A binder for this site has to cover exposed tyrosine, leucine and valine side chains while accommodating the charged and polar groups among them, which are costly to strip of water. The surface is built mostly from strands and belongs to a ricin B lectin domain-containing protein from Pilimelia.

Target sequence: MKRMFLAGAATAMAATLLTAAPAQAVGDTGSVRSVATDRCLDSNNDGVAYTHDCNGGGFQQWRRGSGPQGATFVNIATNRCLDSDHQGNLYTLGCSGNRYQQWHVIRTGVGLKVQNVATGRCLDSNYENSAYTLDCNGGNHQNWIF

Starting design, a helical minibinder of 67 residues: MVEIAEDVLKDPALSAEERRKGRVIKSMLERAGSEEGRKALERKLEALAPKSEVARRHLEALRAARQ

Structure prediction before any mutation:
């Protein structure tokens, strides 16, 4: 009995891990949480972006998609796209498909780095709930879980 | 509209958070075209008008221009 169904149990666990593990797939919806602060990326009806205590609400839910040069992040509550400029300002705007609304998502040993395609700057936040982009530095304030 | 945002950002009455939000709206005006950024600017001017004379004057001018 032990070895005859054998690979089934271990394979089922491995297959479960392979099939059940949520991956960074296009179309996934969820929070974007800072490794450093444990707070969630948030945006409001005015298009301002910041971090806030994670609350599971639609202003903190982001649908992840794919554009020609990188990932997109659409705010569920507002239907606006995460956008950033060369000065490091972070906000949401009507989705246009341009490079300022596309992001390289790069796995690190700690989480995910989110780098703006147009500017090369990385998504960053602090303990004062400010969110912005900054020169990529590899620190935990630029590592995200989603 | 960008000039209005720049002028308001010089007002020392603004908190650090208010100044940061004002810079966001300026970026929206520069990137999104006029309508979405204009609505956000007007809402921000309304919120600041009780404490910022600069914001109040610009809000009044924007409303008068629409009449």
């Amino acid at each position: 009995m032990k070895r005859m169904f054998l690979a089934g149990a271990a394979t089922a666990m491995a297959a479960t891990l392979l099939t059940a593990a949520p991956a960074q797939a296009v179309g996934d919806t969820g929070s974007v949480r800072s490794v450093a602060t444990d707070r969630c990326l948030d945006s409001n009806n005015d298009g301002v972006a910041y971090t806030h205590d994670c609350n599971g609400g639609g202003f903190q839910q982001w649908r992840r998609g794919s554009g020609p040069q990188g990932a997109t992040f659409v705010n569920i509550a507002t239907n606006r796209c995460l956008d950033s400029d060369h000065q490091g300002n972070l906000y949401t705007l009507g989705c246009s498909g341009n490079r300022y609304q596309q992001w390289h998502v790069i796995r690190t040993g700690v989480g995910l780095k989110v780098q703006n395609v147009a500017t090369g700057r990385c998504l960053d936040s602090n303990y004062e709930n400010s969110a912005y982009t900054l020169d990529c530095n590899g620190g935990n304030h630029q590592n995200w879980i989603f | 509209m960008v000039e209005i945002a720049e002028d308001v950002l010089k007002d020392p009455a603004l908190s650090a958070e208010e100044r940061r939000k004002g810079r966001v709206i300026k970026s929206m005006l520069e990137r999104a075209g006029s309508e979405e950024g204009r609505k956000a600017l007007e809402r921000k001017l309304e919120a600041l008008a009780p404490k910022s004379e600069v914001a109040r004057r610009h809000l009044e001018a924007l409303r008068a221009a629409r009449q």

None of these binders has been made or assayed; structures and binding effects alike are computed. Each mutant is compared with its parent, the best design so far.

## Mutant 1: E17K

Binder E17, on helix 2, has no steady target contact, so what does reversing its charge do? The mutant is predicted to bind worse. The model cannot place it reliably, leaving no contacts to explain why, and the parent stays.

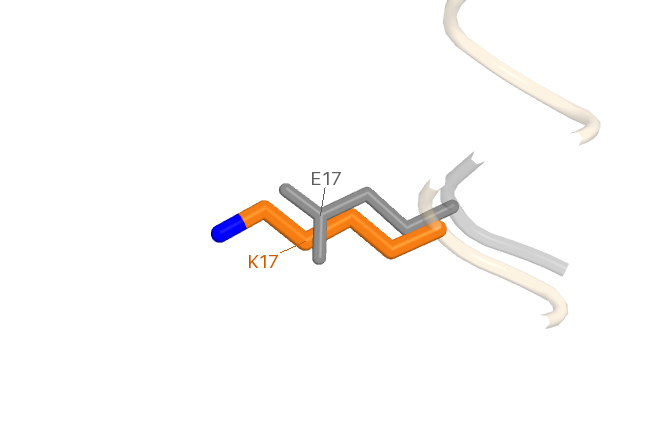
E17K, with no target residue near enough to draw; close-ups show old side chains in gray, new ones in orange and target residues in blue. Each close-up shows one of several predicted models, with close polar atoms joined by dashes; the description keeps to bonds found in a majority of the models.

## Mutant 2: S27V

Binder S27 hydrogen-bonds to target D85 and N89 and rests against Y91. Can valine stand in? The substitution is predicted to be damaging. No dependable binding arrangement emerges, plausibly because valine lacks serine's hydroxyl.

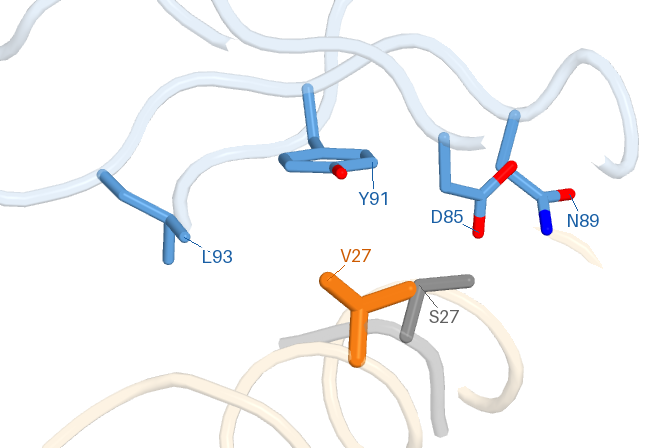
S27V beside target D85, N89, Y91 and L93.

## Mutant 3: E17K and E36D

Binder E36, on helix 3, forms a salt bridge with target R80 and a hydrogen bond to the G94 backbone. What if it is shortened while the binder's unengaged E17 becomes lysine? By the model, binding is less likely. The binder's placement is uncertain. Aspartate may reach those partners poorly, but E17K alone is already unfavorable.

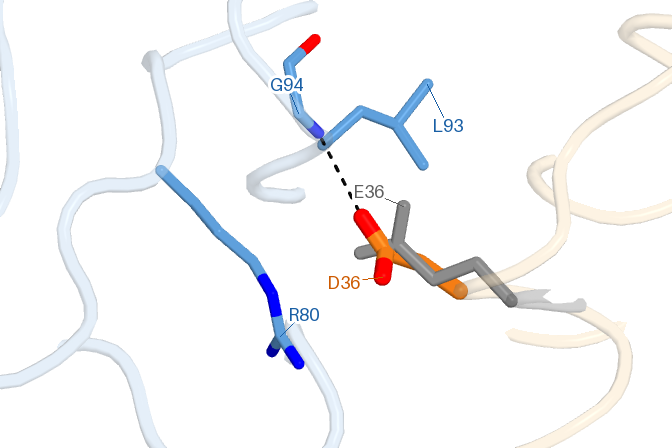
E36D beside target R80, L93 and G94.

## Mutant 4: E17K, V24A and G37F

Binder V24 lies against target V48 and Y91, while binder E17 and G37 have no steady partners. What comes of changing all three? This mutant is predicted to bind far better and becomes the parent.

The new F37 packs against target D46, R80 and L93, and binder K17 hydrogen-bonds to the backbone of target E128. The smaller A24 only grazes target N89, L90 and Y91. The ring may fill empty space while alanine lets helix 2 settle, though this mutant cannot separate their contributions.

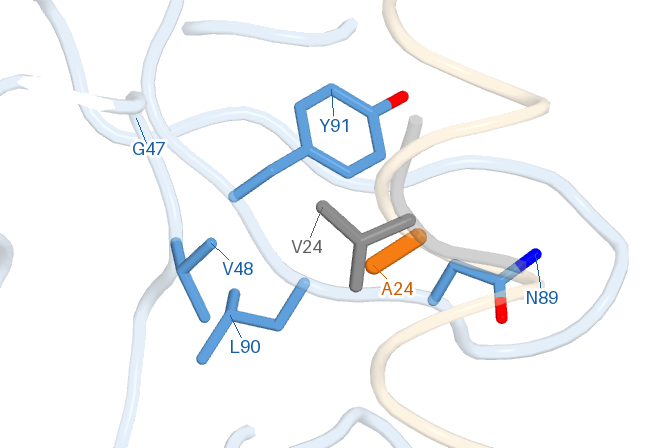
V24A beside target G47, V48, N89, L90 and Y91.

## Mutant 5: R23K

Binder R23 just brushes target N89. Does it matter which positive side chain sits here? Lysine is predicted to be tolerated, with about the same binding, and the parent stays. It makes the same glancing contact, suggesting that little depends on arginine's particular shape.

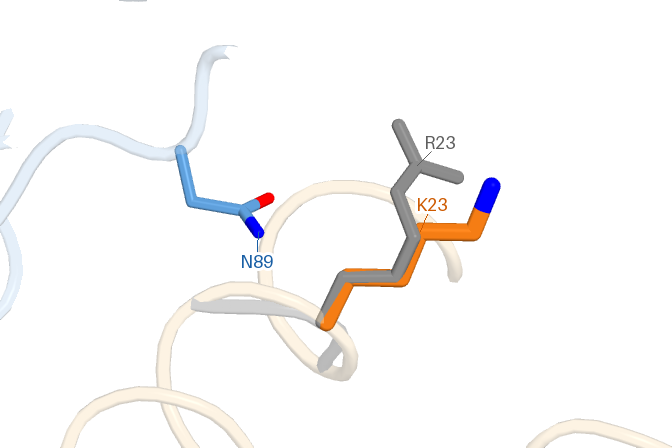
R23K beside target N89.

## Mutant 6: A32G and K39Q

Binder A32 skims target L93, and binder K39, on helix 3, has no lasting contact. What follows from removing a methyl group and a charge? The pair is predicted to be advantageous and is carried forward. Binder G32 and Q39 make only faint contact with target L93 and D46, respectively, so the contacts do not explain the gain.

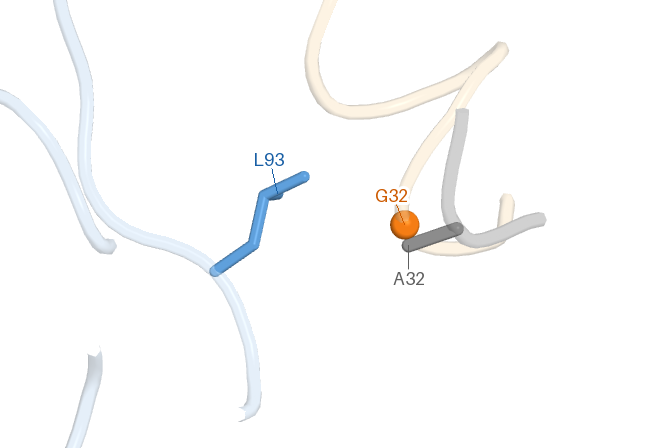
A32G beside target L93.

## Mutant 7: F37N

Can a small polar amide replace binder F37, which lies across target D46, R80 and L93? The model makes this mutant far less likely to bind. Asparagine keeps only a light touch on target L93. This single substitution isolates position 37 and suggests that the ring's broad packing surface matters.

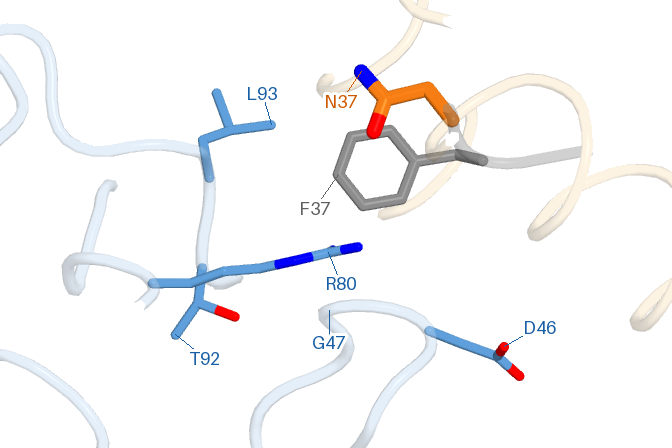
F37N beside target D46, G47, R80, T92 and L93.

## Mutant 8: S27V

In the current parent, binder S27 hydrogen-bonds to target D85 and sits against Y91. How does valine fare in this setting? Predicted binding is far worse. Again the model finds no reliable placement, consistent with a branched, nonpolar group being a poor neighbor for the target's carboxylate.

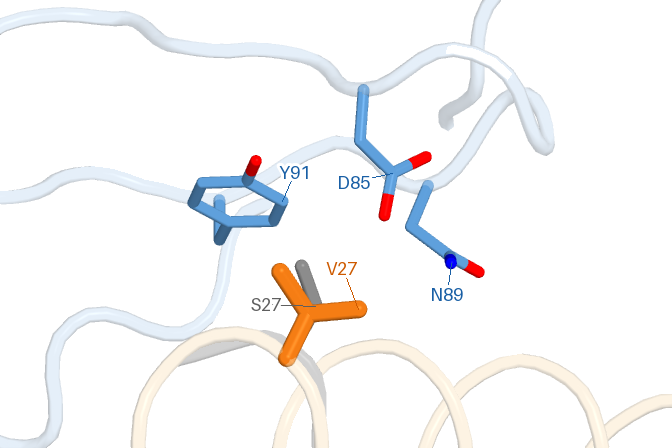
S27V, laid onto the earlier design's pose, beside target D85, N89 and Y91.

## Mutant 9: K44Y

Binder K44, on helix 3, makes no steady contact with the target. What does tyrosine do there? The mutant is predicted to bind better and takes over as parent. Y44 also lacks a steady partner, although binder S27 gains a hydrogen bond to target Y91. The effect may be indirect, through the way the helices sit.

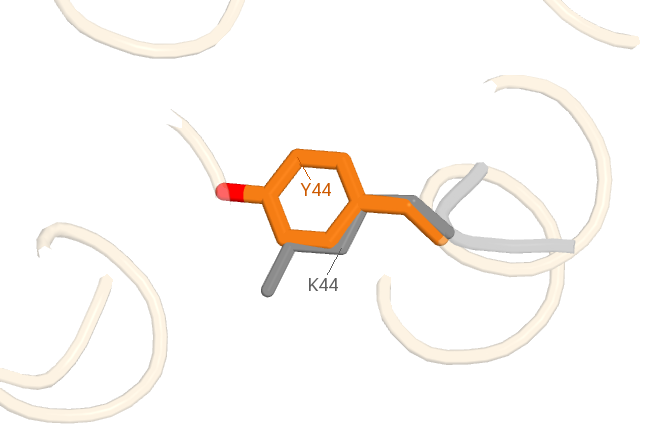
K44Y, with no target residue near enough to draw.

## Mutant 10: A40L

Binder A40 sits against target D46. What happens when it grows to leucine? The substitution is predicted to be severely damaging. Leucine reaches target V48 as well as D46, but binder F37 and R43 both lose their packing against that aspartate. The extra bulk probably displaces useful neighbors.

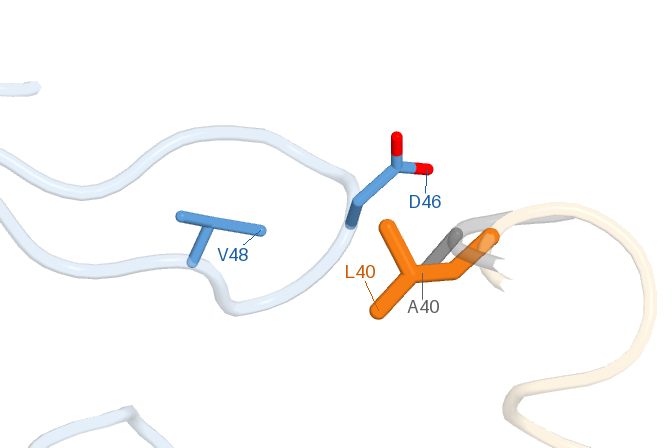
A40L beside target D46 and V48.

## Mutant 11: S27Y and A40I

Binder S27 hydrogen-bonds to target D85 and Y91, and binder A40 meets target D46. How does enlarging both affect the design? Binding becomes far less likely, by the model. No trustworthy complex emerges. Crowding at either position would fit the earlier mutants, but the blame cannot be divided.

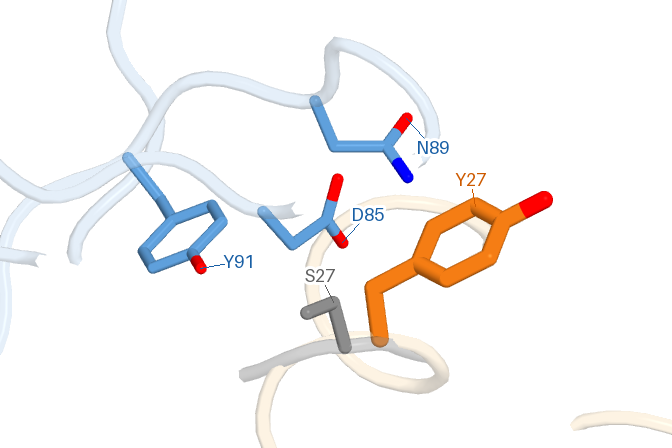
S27Y beside target D85, N89 and Y91.

## Mutant 12: Q39A

Binder Q39 lightly touches target D46. Does its amide matter? Predicted binding is essentially unchanged, and the parent keeps glutamine. Alanine makes similarly marginal contact, so the amide appears to contribute little.

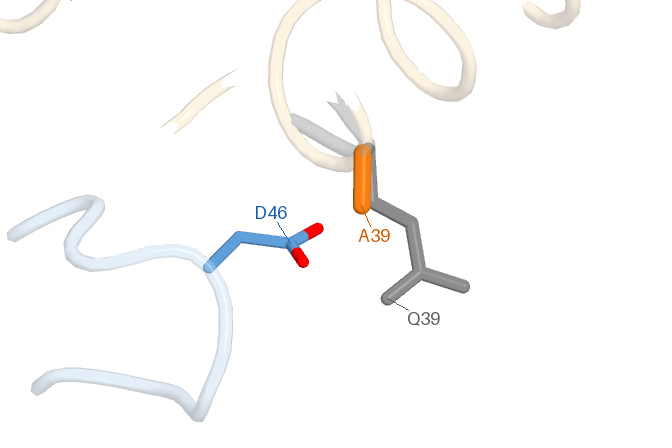
Q39A beside target D46.

## Mutant 13: K17E and E53K

Binder K17 lies against target E128 and hydrogen-bonds to its backbone, while binder E53, on helix 4, has no steady partner. What if they trade charges? The mutant is predicted to bind worse. E17 loses the hydrogen bond and only brushes target E128 and S130. Repulsion between the glutamates is plausible, but E53K may contribute, and mutant 1 suggests that any benefit of lysine depends on its surroundings.

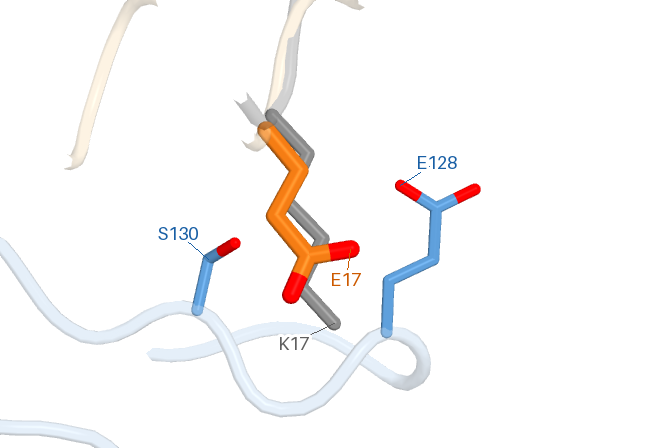
K17E beside target E128 and S130.

## Mutant 14: R20E and R31D

Binder R20 hydrogen-bonds to target S130 and packs against it and Y132, whereas binder R31 grazes target D85, Y91, L93 and Y100. How do acids fare in their place? Together they are predicted to be highly damaging. The model cannot settle on a complex. Lost R20 contacts and repulsion from the site's acidic residues are both possible causes.

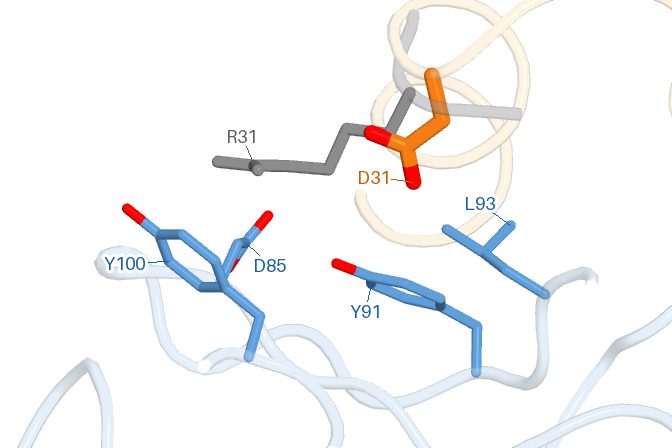
R31D, laid onto the earlier design's pose, beside target D85, Y91, L93 and Y100.

## Mutant 15: A24V and Q39R

Binder A24 skims target N89, L90 and Y91, and binder Q39 skims target D46. What do larger side chains bring? The model rates this mutant much less likely to bind. V24 presses against target N89 and Y91, while R39 finds no steady partner. Binder R20 and K21 lose their packing against target Y132 and V48, respectively, and binder S27 loses its hydrogen bond to target Y91. Valine may wedge helix 2 away, although Q39R could share responsibility.

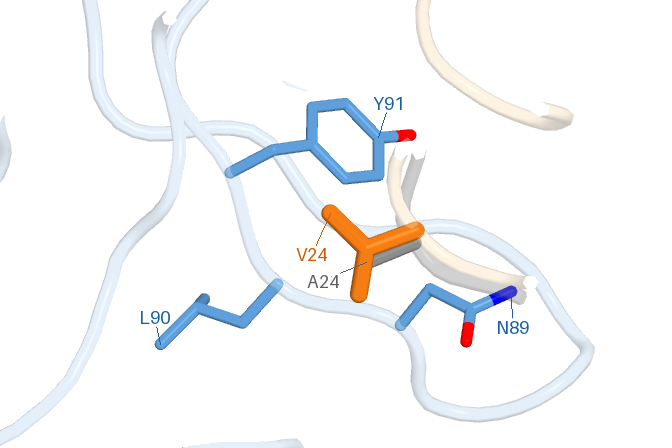
A24V beside target N89, L90 and Y91.

## Mutant 16: K17L, R20K and F37V

Binder K17 engages target E128, binder R20 meets target S130 and Y132, and binder F37 covers target D46, R80 and L93. Can leucine, lysine and valine fill these roles? The mutant is predicted to bind far worse. L17 has no steady contact, and V37 scarcely reaches target L93. K20 still meets target S130 and bonds to the A131 backbone, but leaves Y132. Losing the ring probably matters, as with F37N, though all three substitutions may contribute.

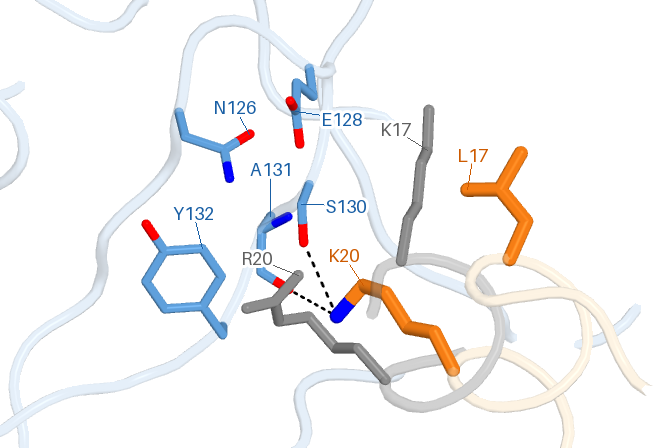
R20K and K17L beside target N126, E128, S130, A131 and Y132.

## What the target asks of a binder

The best design is mutant 9, which carries E17K, V24A, A32G, G37F, K39Q and K44Y and is predicted to bind far better than the start, with a confidently modelled interface.

Final sequence: MVEIAEDVLKDPALSAKERRKGRAIKSMLERGGSEEFRQALERYLEALAPKSEVARRHLEALRAARQ

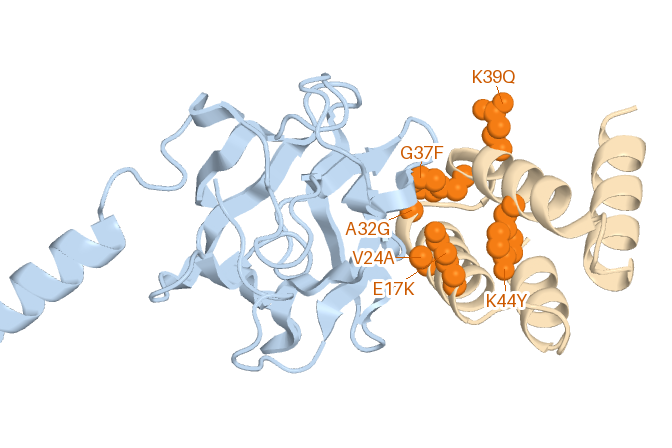
The final complex, with the target pale blue, the binder pale orange and side chains that differ from the start as orange spheres.

On binder helix 2, the predictions favor a small hydroxyl side chain at position 27, bonding to target D85 and Y91. The favored design also sets K17 against target E128 and R20 against target S130 and Y132, with a small residue at binder position 24, though support for these comes from combined substitutions. Binder K21 and M28, never varied, cover target V48 and target G47, Y91 and L93, respectively.

On helix 3, the predictions favor an aromatic ring at 37, over target D46, R80 and L93, and a small alanine at 40. Binder E36 and R43 add salt bridges to target R80 and D46, respectively. Tyrosine at 44 is favored without steady target contact, while R23K and Q39A are tolerated.

The predictions argue against valine at 27, smaller side chains at 37, bulk at 40, and acids at 20 and 31 together. A larger side chain that gains a contact here can cost its neighbors theirs.